# Fitting a minibinder to a putative NADH-flavin reductase

The starting design is a 73-residue minibinder that lays two helices and a C-terminal tail against a putative NADH-flavin reductase from Actinomycetes. Every structure and outcome here is a model's prediction, not an experimental measurement.

Target sequence: MRIAVFGSTGATGRQVVAQALAAGHEVTAFVRDPAKAPPARDGLRIAVGQVTSDQAAVTAAVSGADAVVSALGTERNLQGLRSPTVMAQATPRIVRAMEEAEVGRLVWLSGLGVGDTMAQVPALPRLAYRVLGRVYADKAAGEQLLRRSSLDWTLVYPVMLTNGARTGRYRHGERLELRGVPTVSRADVADFVLGRVTAGDYLRKIAVIAD

Starting design: SEEDYSPDEKEVLNLARRVIKNLEKIIKKLEAQTDKKKAKARQKTIDGIKRIINLLKVQFGLGGNPDDSDYEL

Structure prediction before any mutation:
């Protein structure tokens, strides 16, 4: 399949791109900084643009794709944590591009704690949400726009991400029993996300994922 | 420097410090427990809290190990 990937240079996005190419998919990796793009290889195309402001670049990257994956994240600095707007700005552009290009399949990587899923966050990690509330509000705003679209979306809500191995051994569901400080590797999240590109079990549904 | 932060940025930074302090207190309580049957699960929880603390410290310039900062909520 041909998959357009947003957030492709982030830690999870790099896993999505690498695993998609290894599975024989064609990948359009959307990057802001071409110097951070993955090295050239068969099946990989690089699209350069700013997802928060460059509608034409986003539309070009989505055109001709079979599916779109977003692994977009928030800037890991004080300004990004204080006043995040990435999801509110990026989501309408991606949704518009997909609607115009008649590309229906979207797998959107978010995070457990957005909107109603806060009820599933265990007490200990929930303490950190006092600091991250603005990030999660930005994610919620983007997801509201996505939910209102006609797209065949899946919202993926991982617990705390780690850089562990790809094990293929993880739990998923609309609701999971979670205790303590649950984790899941970015490699396993990428494995799950790519499996959802063709699967029908979470069409217009949420998927919580944890080890 | 911190002196150049806006009032909103200072508020977020101080909240992060308070959350870190509370999480460190939780670690101390867990480390004081001696129930051998729960020791493995207790250590897993301690390790998870340490990862949350390190993430907050790196994000807010309060120290921490950037090599371990790839964890994300």
């Amino acid at each position: 399949m041909r998959i357009a990937v947003f957030g492709s240079t982030g830690a999870t996005g790099r896993q999505v791109v690498a695993q998609a190419l290894a599975a024989g998919h064609e990948v359009t990796a959307f990057v802001r900084d071409p110097a951070k793009a993955p090295p050239a290889r068969d099946g990989l195309r690089i699209a350069v643009g700013q997802v928060t402001s460059d509608q034409a670049a986003v539309t070009a990257a989505v055109s001709g794709a079979d599916a779109v994956v977003s692994a977009l994240g928030t800037e890991r600095n004080l300004q990004g944590l204080r006043s995040p707007t990435v999801m509110a700005q990026a989501t309408p552009r991606i949704v518009r591009a997909m609607e115009e290009a008649e590309v229906g399949r979207l797998v959107w990587l978010s995070g457990l704690g957005v909107g109603d899923t806060m009820a599933q966050v265990p007490a200990l990690p929930r303490l950190a949400y006092r600091v991250l509330g603005r990030v999660y509000a930005d994610k919620a705003a983007g997801e509201q726009l996505l939910r209102r679209s006609s797209l065949d979306w899946t919202l993926v809500y991982p617990v705390m991400l780690t850089n562990g191995a790809r094990t293929g051994r993880y739990r998923h569901g609309e609701r999971l029993e979670l205790r303590g400080v649950p984790t899941v590797s970015r490699a396993d999240v990428a494995d799950f996300v790519l499996g959802r590109v063709t699967a029908g079990d979470y069409l217009r549904k949420i998927a919580v994922i944890a080890d | 420097s911190e002196e150049d932060y806006s009032p909103d940025e200072k508020e977020v930074l101080n909240l992060a410090r308070r959350v870190i302090k509370n999480l460190e207190k939780i670690i101390k309580k867990l480390e004081a427990q001696t129930d051998k049957k729960k020791a493995k699960a207790r250590q897993k929880t301690i390790d998870g809290i340490k990862r949350i603390i390190n993430l907050l410290k790196v994000q807010f310039g309060l120290g921490g190990n950037p090599d371990d900062s790839d964890y994300e909520l």

The binder's helices cover a largely hydrophobic surface that includes target L78, L81, L124, L127 and V131. The tail runs past target M160 and L161 and reaches target R76 and R186. Below, residues belong to the binder unless marked as the target's.

## The tail and the second helix

Q: Loop residue S6 grazes target R82, and I52 in the second helix rests on target P125 and V181. In the tail, E72 forms salt bridges with target R76 and R186 and a backbone hydrogen bond with target L161. Would S6Q/I52F/E72M be predicted to hold the target more firmly?

A: No, less firmly, so the starting design stays. The variant cannot be placed reliably on the target. Losing the charge at 72 or crowding position 52 could be responsible.

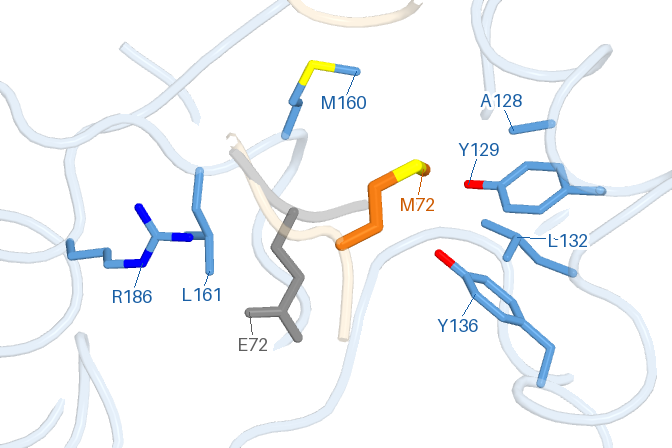
E72M near target M160, L161 and R186, with the old side chain gray, the new one orange and target residues blue. Only one of the repeated predictions is pictured each time, with dashes for its possible hydrogen bonds; the text follows the consensus of the predictions, so the two can differ.

Q: Tail residue D70 hydrogen-bonds to target N163 and, through backbone, to target R186. Is predicted binding with D70L tighter, looser or the same?

A: The same, and it is not kept. Leucine leans on target M160 instead, perhaps offsetting the lost polar bonds with hydrophobic contact.

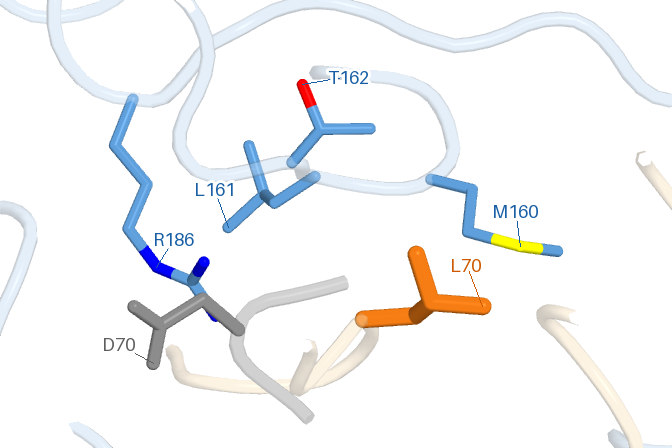
D70L near target M160, T162 and R186, with the old binder laid onto the new pose.

Q: D70E lengthens that same acid beside target N163 and R186. How does its modelled binding compare with the best design so far?

A: Comparably, and D70 stays. Glutamate only brushes target A11, R76, L161 and R186, while P66 gains a backbone hydrogen bond to target R76. The aspartate's bonds appear dispensable in this arrangement of the tail.

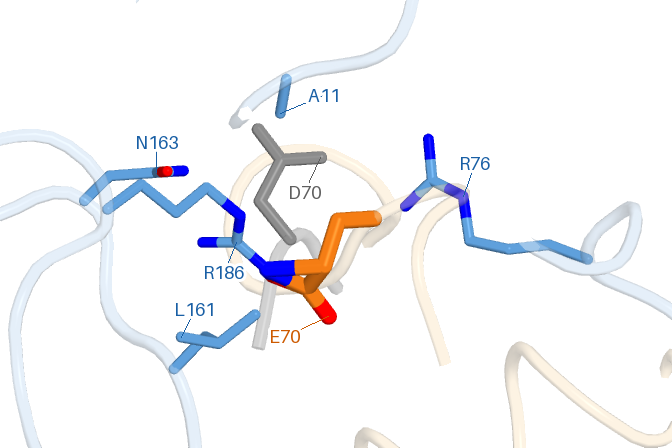
D70E among target A11, R76, L161, N163 and R186.

Q: G48 in the second helix skims target V181, D70 bonds to target N163 and R186, and the terminal L73 lies against target L132 and M160. Does G48V/D70H/L73W leave predicted binding intact?

A: No, it impairs it and is dropped. No dependable pose emerges. All three side chains grow, so crowding is plausible, but none can be singled out.

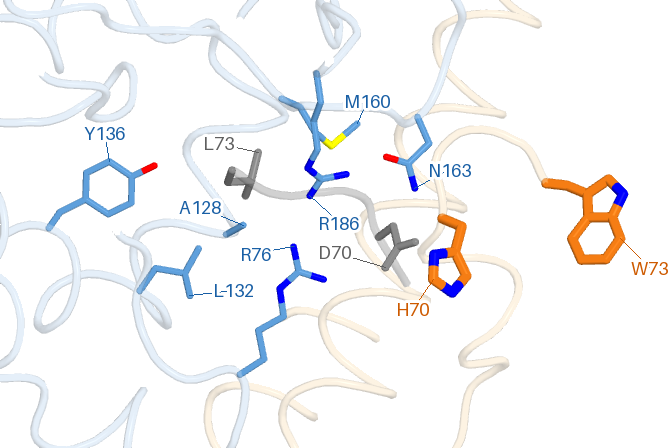
L73W and D70H near target L132, M160, N163 and R186, with the variant laid onto the earlier design's pose.

## The helix faces and the tail's end

Q: N22 in the first helix and L55 in the second have no steady contact with the target. Would N22T/L55M give a firmer modelled hold?

A: Yes, far firmer, and it becomes the best design so far. T22 lightly touches target L127, M55 just reaches target A128 and L132, and E72 now also lies against target R76. Flexible methionine may suit this hydrophobic patch, but such light contacts do not explain so large a gain, and neither substitution is tested alone.

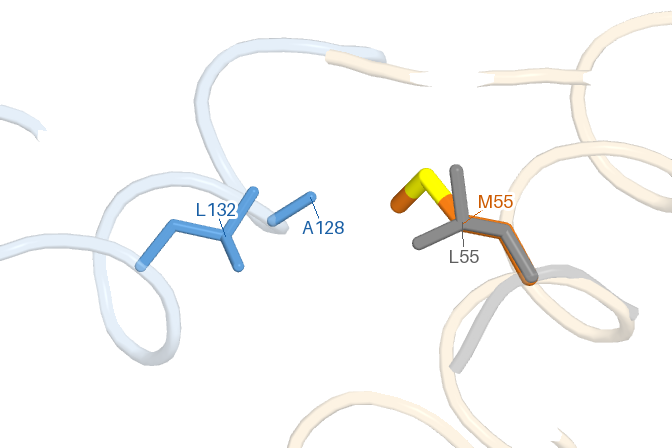
L55M beside target A128 and L132.

Q: E72 pairs with target R76 and R186 and bonds to the backbone of target L161. What is the predicted verdict on E72D: tighter, looser or the same?

A: Looser, so E72 stays. Aspartate hydrogen-bonds to target T12 instead, and L56, Q59 and L73 lose contacts too. The charge is unchanged, which suggests that the salt bridges need glutamate's reach from this position.

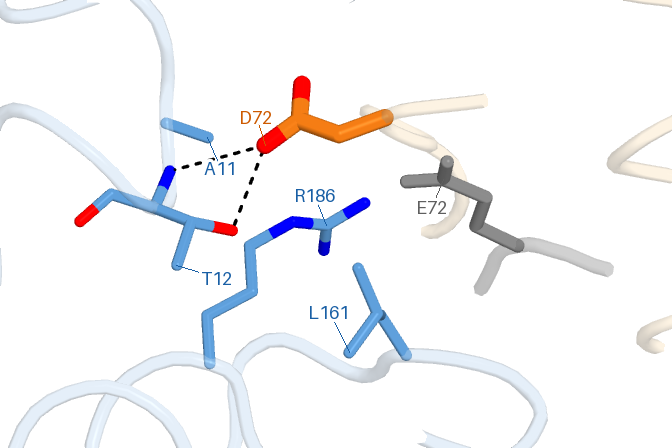
E72D near target T12, L161 and R186, with the old binder laid onto the new pose.

Q: E72H replaces the same acid between target R76 and R186 with a mostly neutral ring. How does its computed binding compare with the best design so far?

A: It is worse, and the variant is set aside. Histidine only grazes target G73, T74 and K139. M55 settles against target L132, but V19 and L56 leave target V131. The lost salt bridges are again a likely cause.

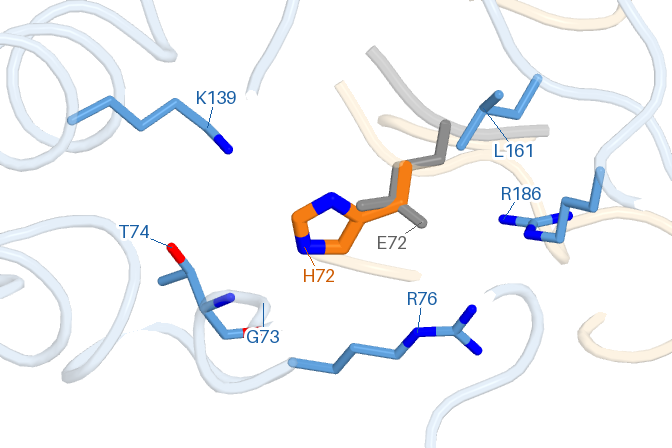
E72H among target G73, T74, R76, K139 and R186.

Q: In the first helix, L15 rests on target R130 and V131, and V19 on target L127 and V131. Does L15I/V19A leave modelled binding intact?

A: No, it impairs it severely and is dropped. I15 keeps leucine's partners, but A19 hardly reaches valine's, and L73 loses its backbone hydrogen bond to target R76. A gap in the hydrophobic contact at 19 is a likely cause, though isoleucine's weaker preference for helices may contribute.

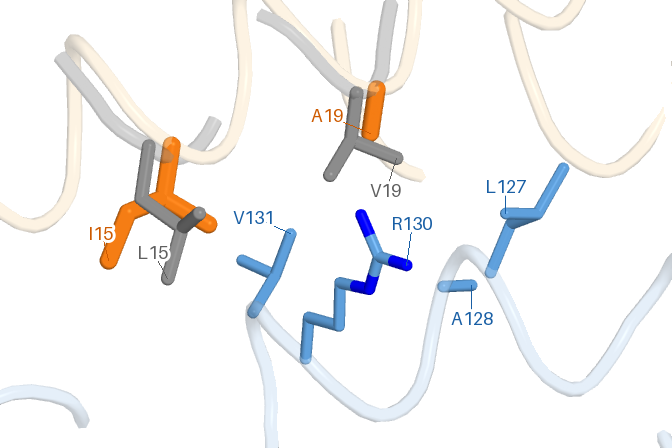
L15I and V19A facing target L127, A128, R130 and V131.

Q: Besides its bond to target R76, L73 nestles against target Y129, L132 and M160. Would L73Y be expected to grip more firmly?

A: No, less firmly, so L73 stays. Tyrosine finds no lasting contact and the binder shifts, with E9, I26 and Q59 losing contacts while L56 and F60 gain others. The larger, more polar ring probably fits poorly where leucine sat.

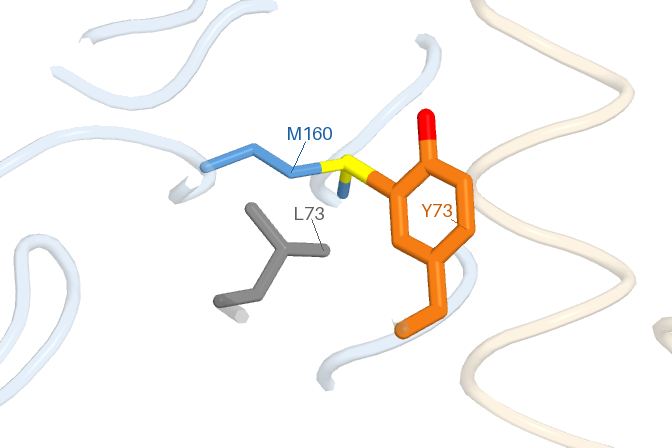
L73Y near target M160, with the old binder laid onto the new pose.

Q: L23 in the first helix meets target L127, R51 in the second grazes target M160, and D70 bonds to target N163 and R186. Following L23H/R51V/D70P, how does predicted binding compare with the best design so far?

A: It is far worse, and nothing is kept. H23 still meets target L127, V51 lies on target M160, and P70 on target M160 and L161. Although M55 and D67 gain contacts, the pose shifts, taking A16 and V19 off target V131 and I26 off target L124. That loosening of the first helix may outweigh the gains.

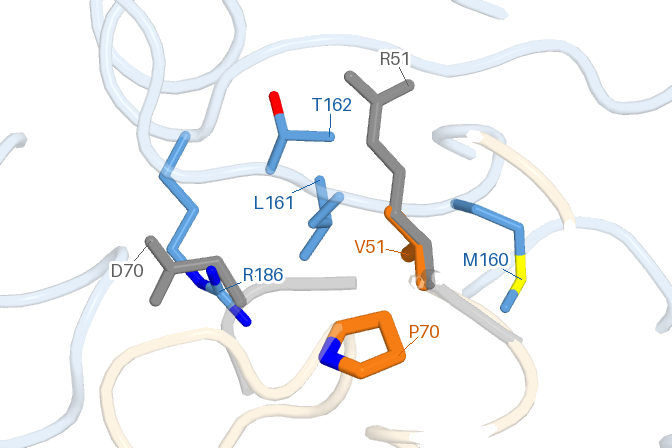
D70P and R51V near target M160 and L161, with the old binder laid onto the new pose.

## The patches around target L78 and L132

Q: F60, late in the second helix, contacts target L78, L81 and V131. How does F60V compare with the best design so far in modelled binding?

A: It binds better in the model and is carried forward. Valine keeps only target L78, while V12 gains contact with target L81. The smaller side chain may let the first helix settle closer, so a residue with fewer partners can still serve the whole interface.

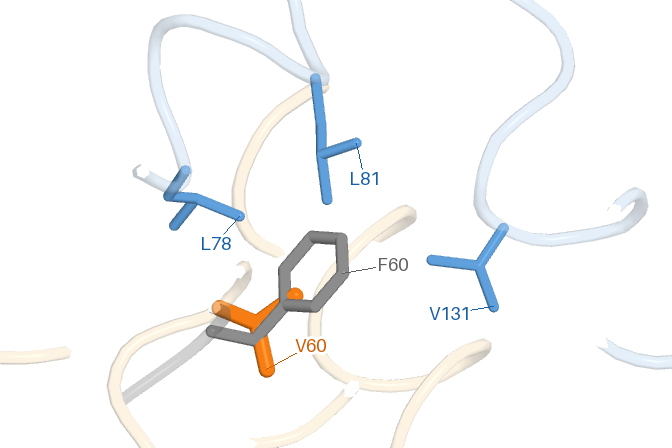
F60V beside target L78, L81 and V131.

Q: E9 in the first helix touches target L78 and forms a salt bridge with target R82. Q59 in the second lies against target R76 and L81 and hydrogen-bonds to the backbone of target E75, N77 and L78. Does E9T/Q59S leave predicted binding intact?

A: Yes, essentially untouched, though it is not adopted. T9 keeps target L78 and hydrogen-bonds to target R82, while S59 retains only the backbone bond to target L78. D70 gains contact with target T162. These contacts apparently suffice.

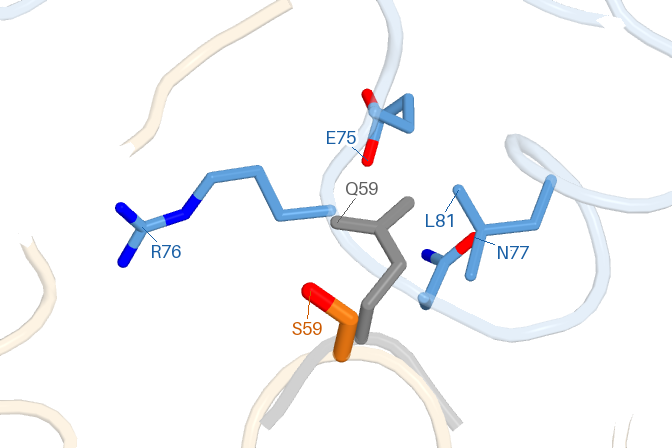
Q59S near target E75, R76, N77 and L81.

Q: In the tail, P66 brushes target R76, and L73 now only skims target V135, Y136 and K139. Would P66N/L73I give a firmer computed hold?

A: No, about as firm as before, and neither is kept. N66 still brushes target R76. I73 tucks against target Y129, L132, Y136 and M160, with a backbone hydrogen bond to target Y136. The contacts do not explain why this brings no gain.

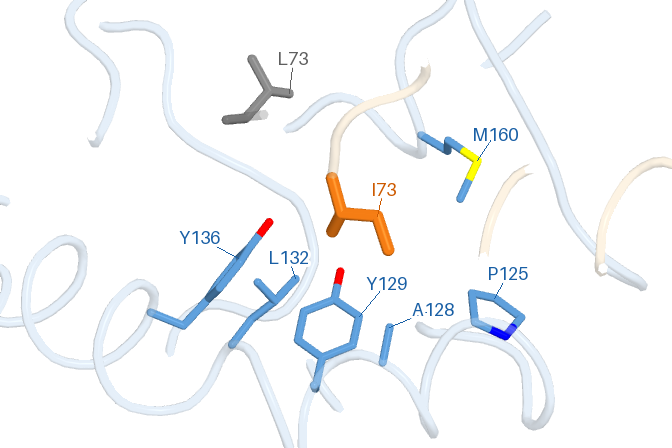
L73I among target Y129, L132, Y136 and M160, with the old binder laid onto the new pose.

Q: In the first helix, D8 touches target R82 and forms a salt bridge with target R134, while V12 meets target L78 and L81. Tail residue Y71 rests on target V159 and M160. Is D8I/V12L/Y71F predicted to be tighter, looser or the same?

A: Tighter, and all three are carried forward. I8 keeps target R82, L12 keeps target L81, and F71 sits among target A128, Y129, L132 and M160. Without its hydroxyl, the ring may be easier to bury there, although the gain cannot be assigned to one substitution.

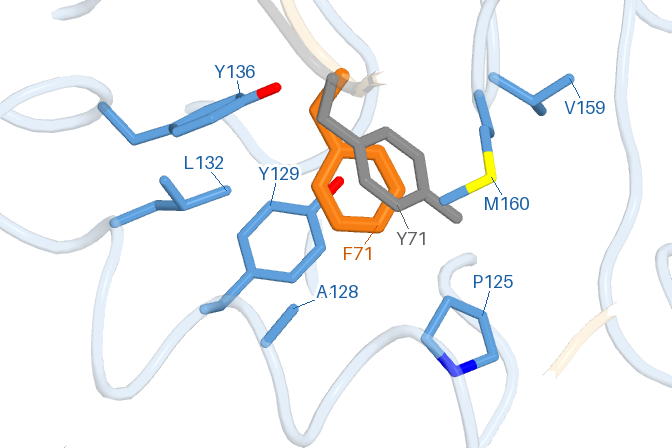
Y71F among target A128, Y129, L132, V159 and M160.

## Around target R76 and R82

Q: Q59 lies against target R76 and L81 and bonds to the nearby target backbone, while tail residue D68 grazes target N163 and R186. Following Q59I/D68V, how does modelled binding compare with the best design so far?

A: Comparably, so nothing changes. I59 contacts target R76, N77 and L81 and keeps the backbone bond to target L78, while V68 skims target R76 and N163. E72 gains contacts and L56 loses target A128. As with serine, glutamine's side-chain hydrogen bonds seem replaceable.

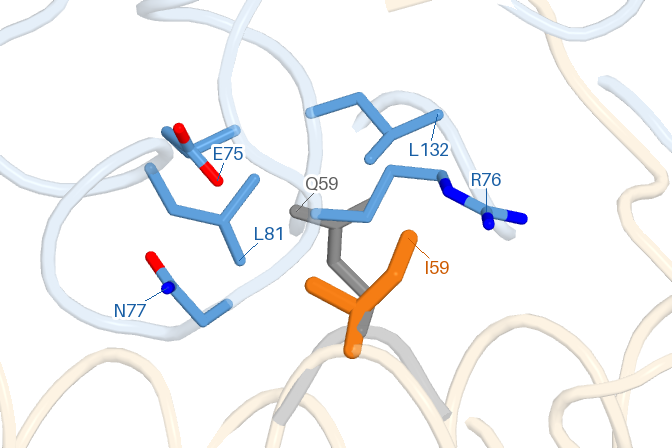
Q59I near target R76, N77 and L81.

Q: Q59 has those same partners. E72 now makes only a backbone hydrogen bond to target R186, and D70 holds the salt bridges to target R76 and R186. Does Q59W/E72L leave computed binding intact?

A: Yes, essentially unchanged, and it is not kept. W59 spreads over target T74, E75, R76, L81, L132 and V135, preserving the backbone bond to target L78, and L72 meets target Y136. The acid at 72 probably matters less once D70 serves the arginines, though tryptophan could be masking a loss.

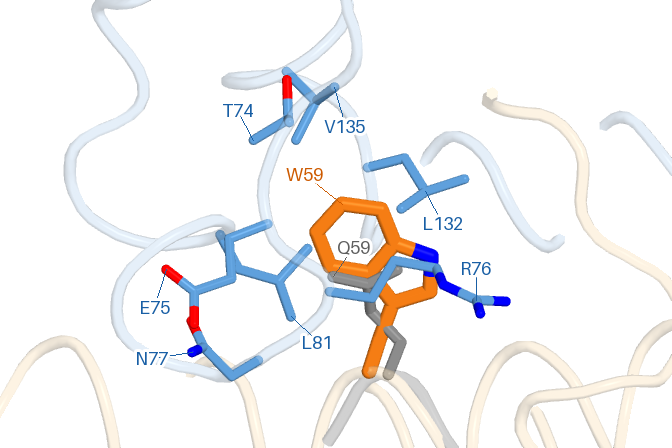
Q59W among target T74, E75, R76, L81, L132 and V135.

Q: I8 touches target R82, E9 pairs with that arginine and touches target L78, and E72 bonds to target R186. Would I8Q/E9Y/E72L be predicted to hold more firmly?

A: No, less firmly, and it is dropped. Q8 still meets target R82, Y9 keeps only target L78, and L72 lies against target T74 and V135. Y5 also loses target L78. Losing the polar link from position 9 to target R82, which threonine preserved, is one plausible cause.

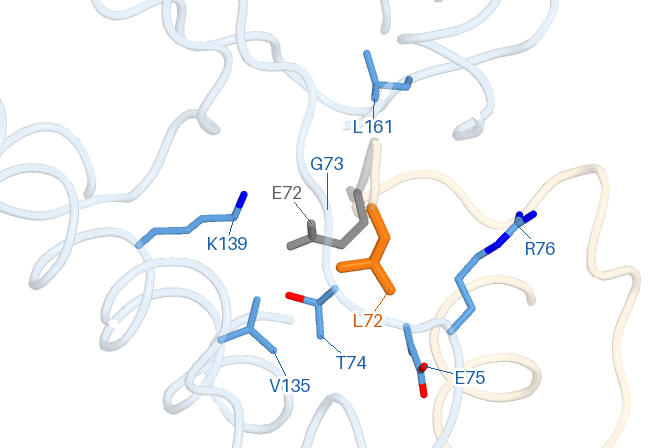
E72L near target T74, R76, V135 and L161.

Q: P66 now makes a backbone hydrogen bond to target R76. What is the modelled verdict on P66I: tighter, looser or the same?

A: The same, so P66 stays. Isoleucine only grazes target R76, while L73 gains contact with target Y129, L132 and M160. The tail may be trading one contact for others.

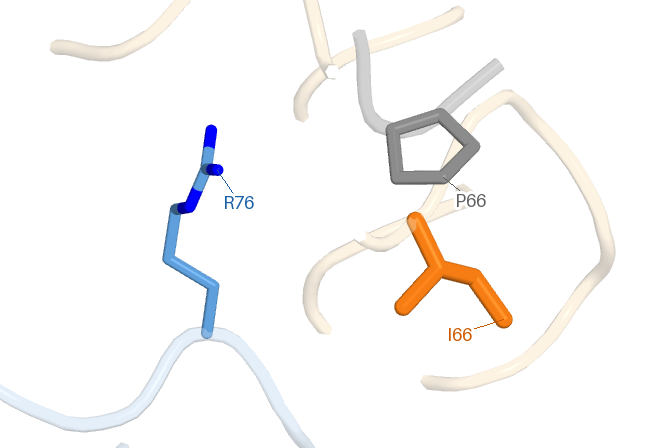
P66I beside target R76.

## The whole interface

The best design overall carries D8I/V12L/N22T/L55M/F60V/Y71F. It is predicted to bind far better than the start, with a confidently modelled interface.

Final design: SEEDYSPIEKELLNLARRVIKTLEKIIKKLEAQTDKKKAKARQKTIDGIKRIINMLKVQVGLGGNPDDSDFEL

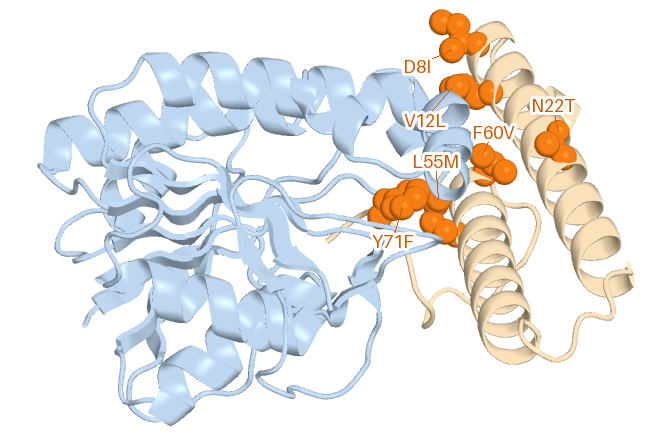
The final complex, with the target pale blue, the binder pale orange and side chains that differ from the start as orange spheres.

The predictions favor a hydrophobic helical face, with L15, A16, V19, L23, I26, I49, I52 and L56 covering the target from L124 to V131. They favor T22 and M55 together, and valine over phenylalanine at 60, beside target L78. I8, L12 and F71 help as a group, with the ring lodged by target L132 and M160.

They also favor a tail acid that reaches target R76 and R186, supplied by E72 at first and D70 in the final design, and possibly a polar partner for target R82 at position 9. Positions 59 and 66 tolerate varied side chains in the combinations tried.

The changes to avoid, by these predictions, are shortening or neutralizing E72 while it holds the salt bridges, placing a large aromatic at 73, and combinations that thin or displace the first helix's contact with target L127 and V131.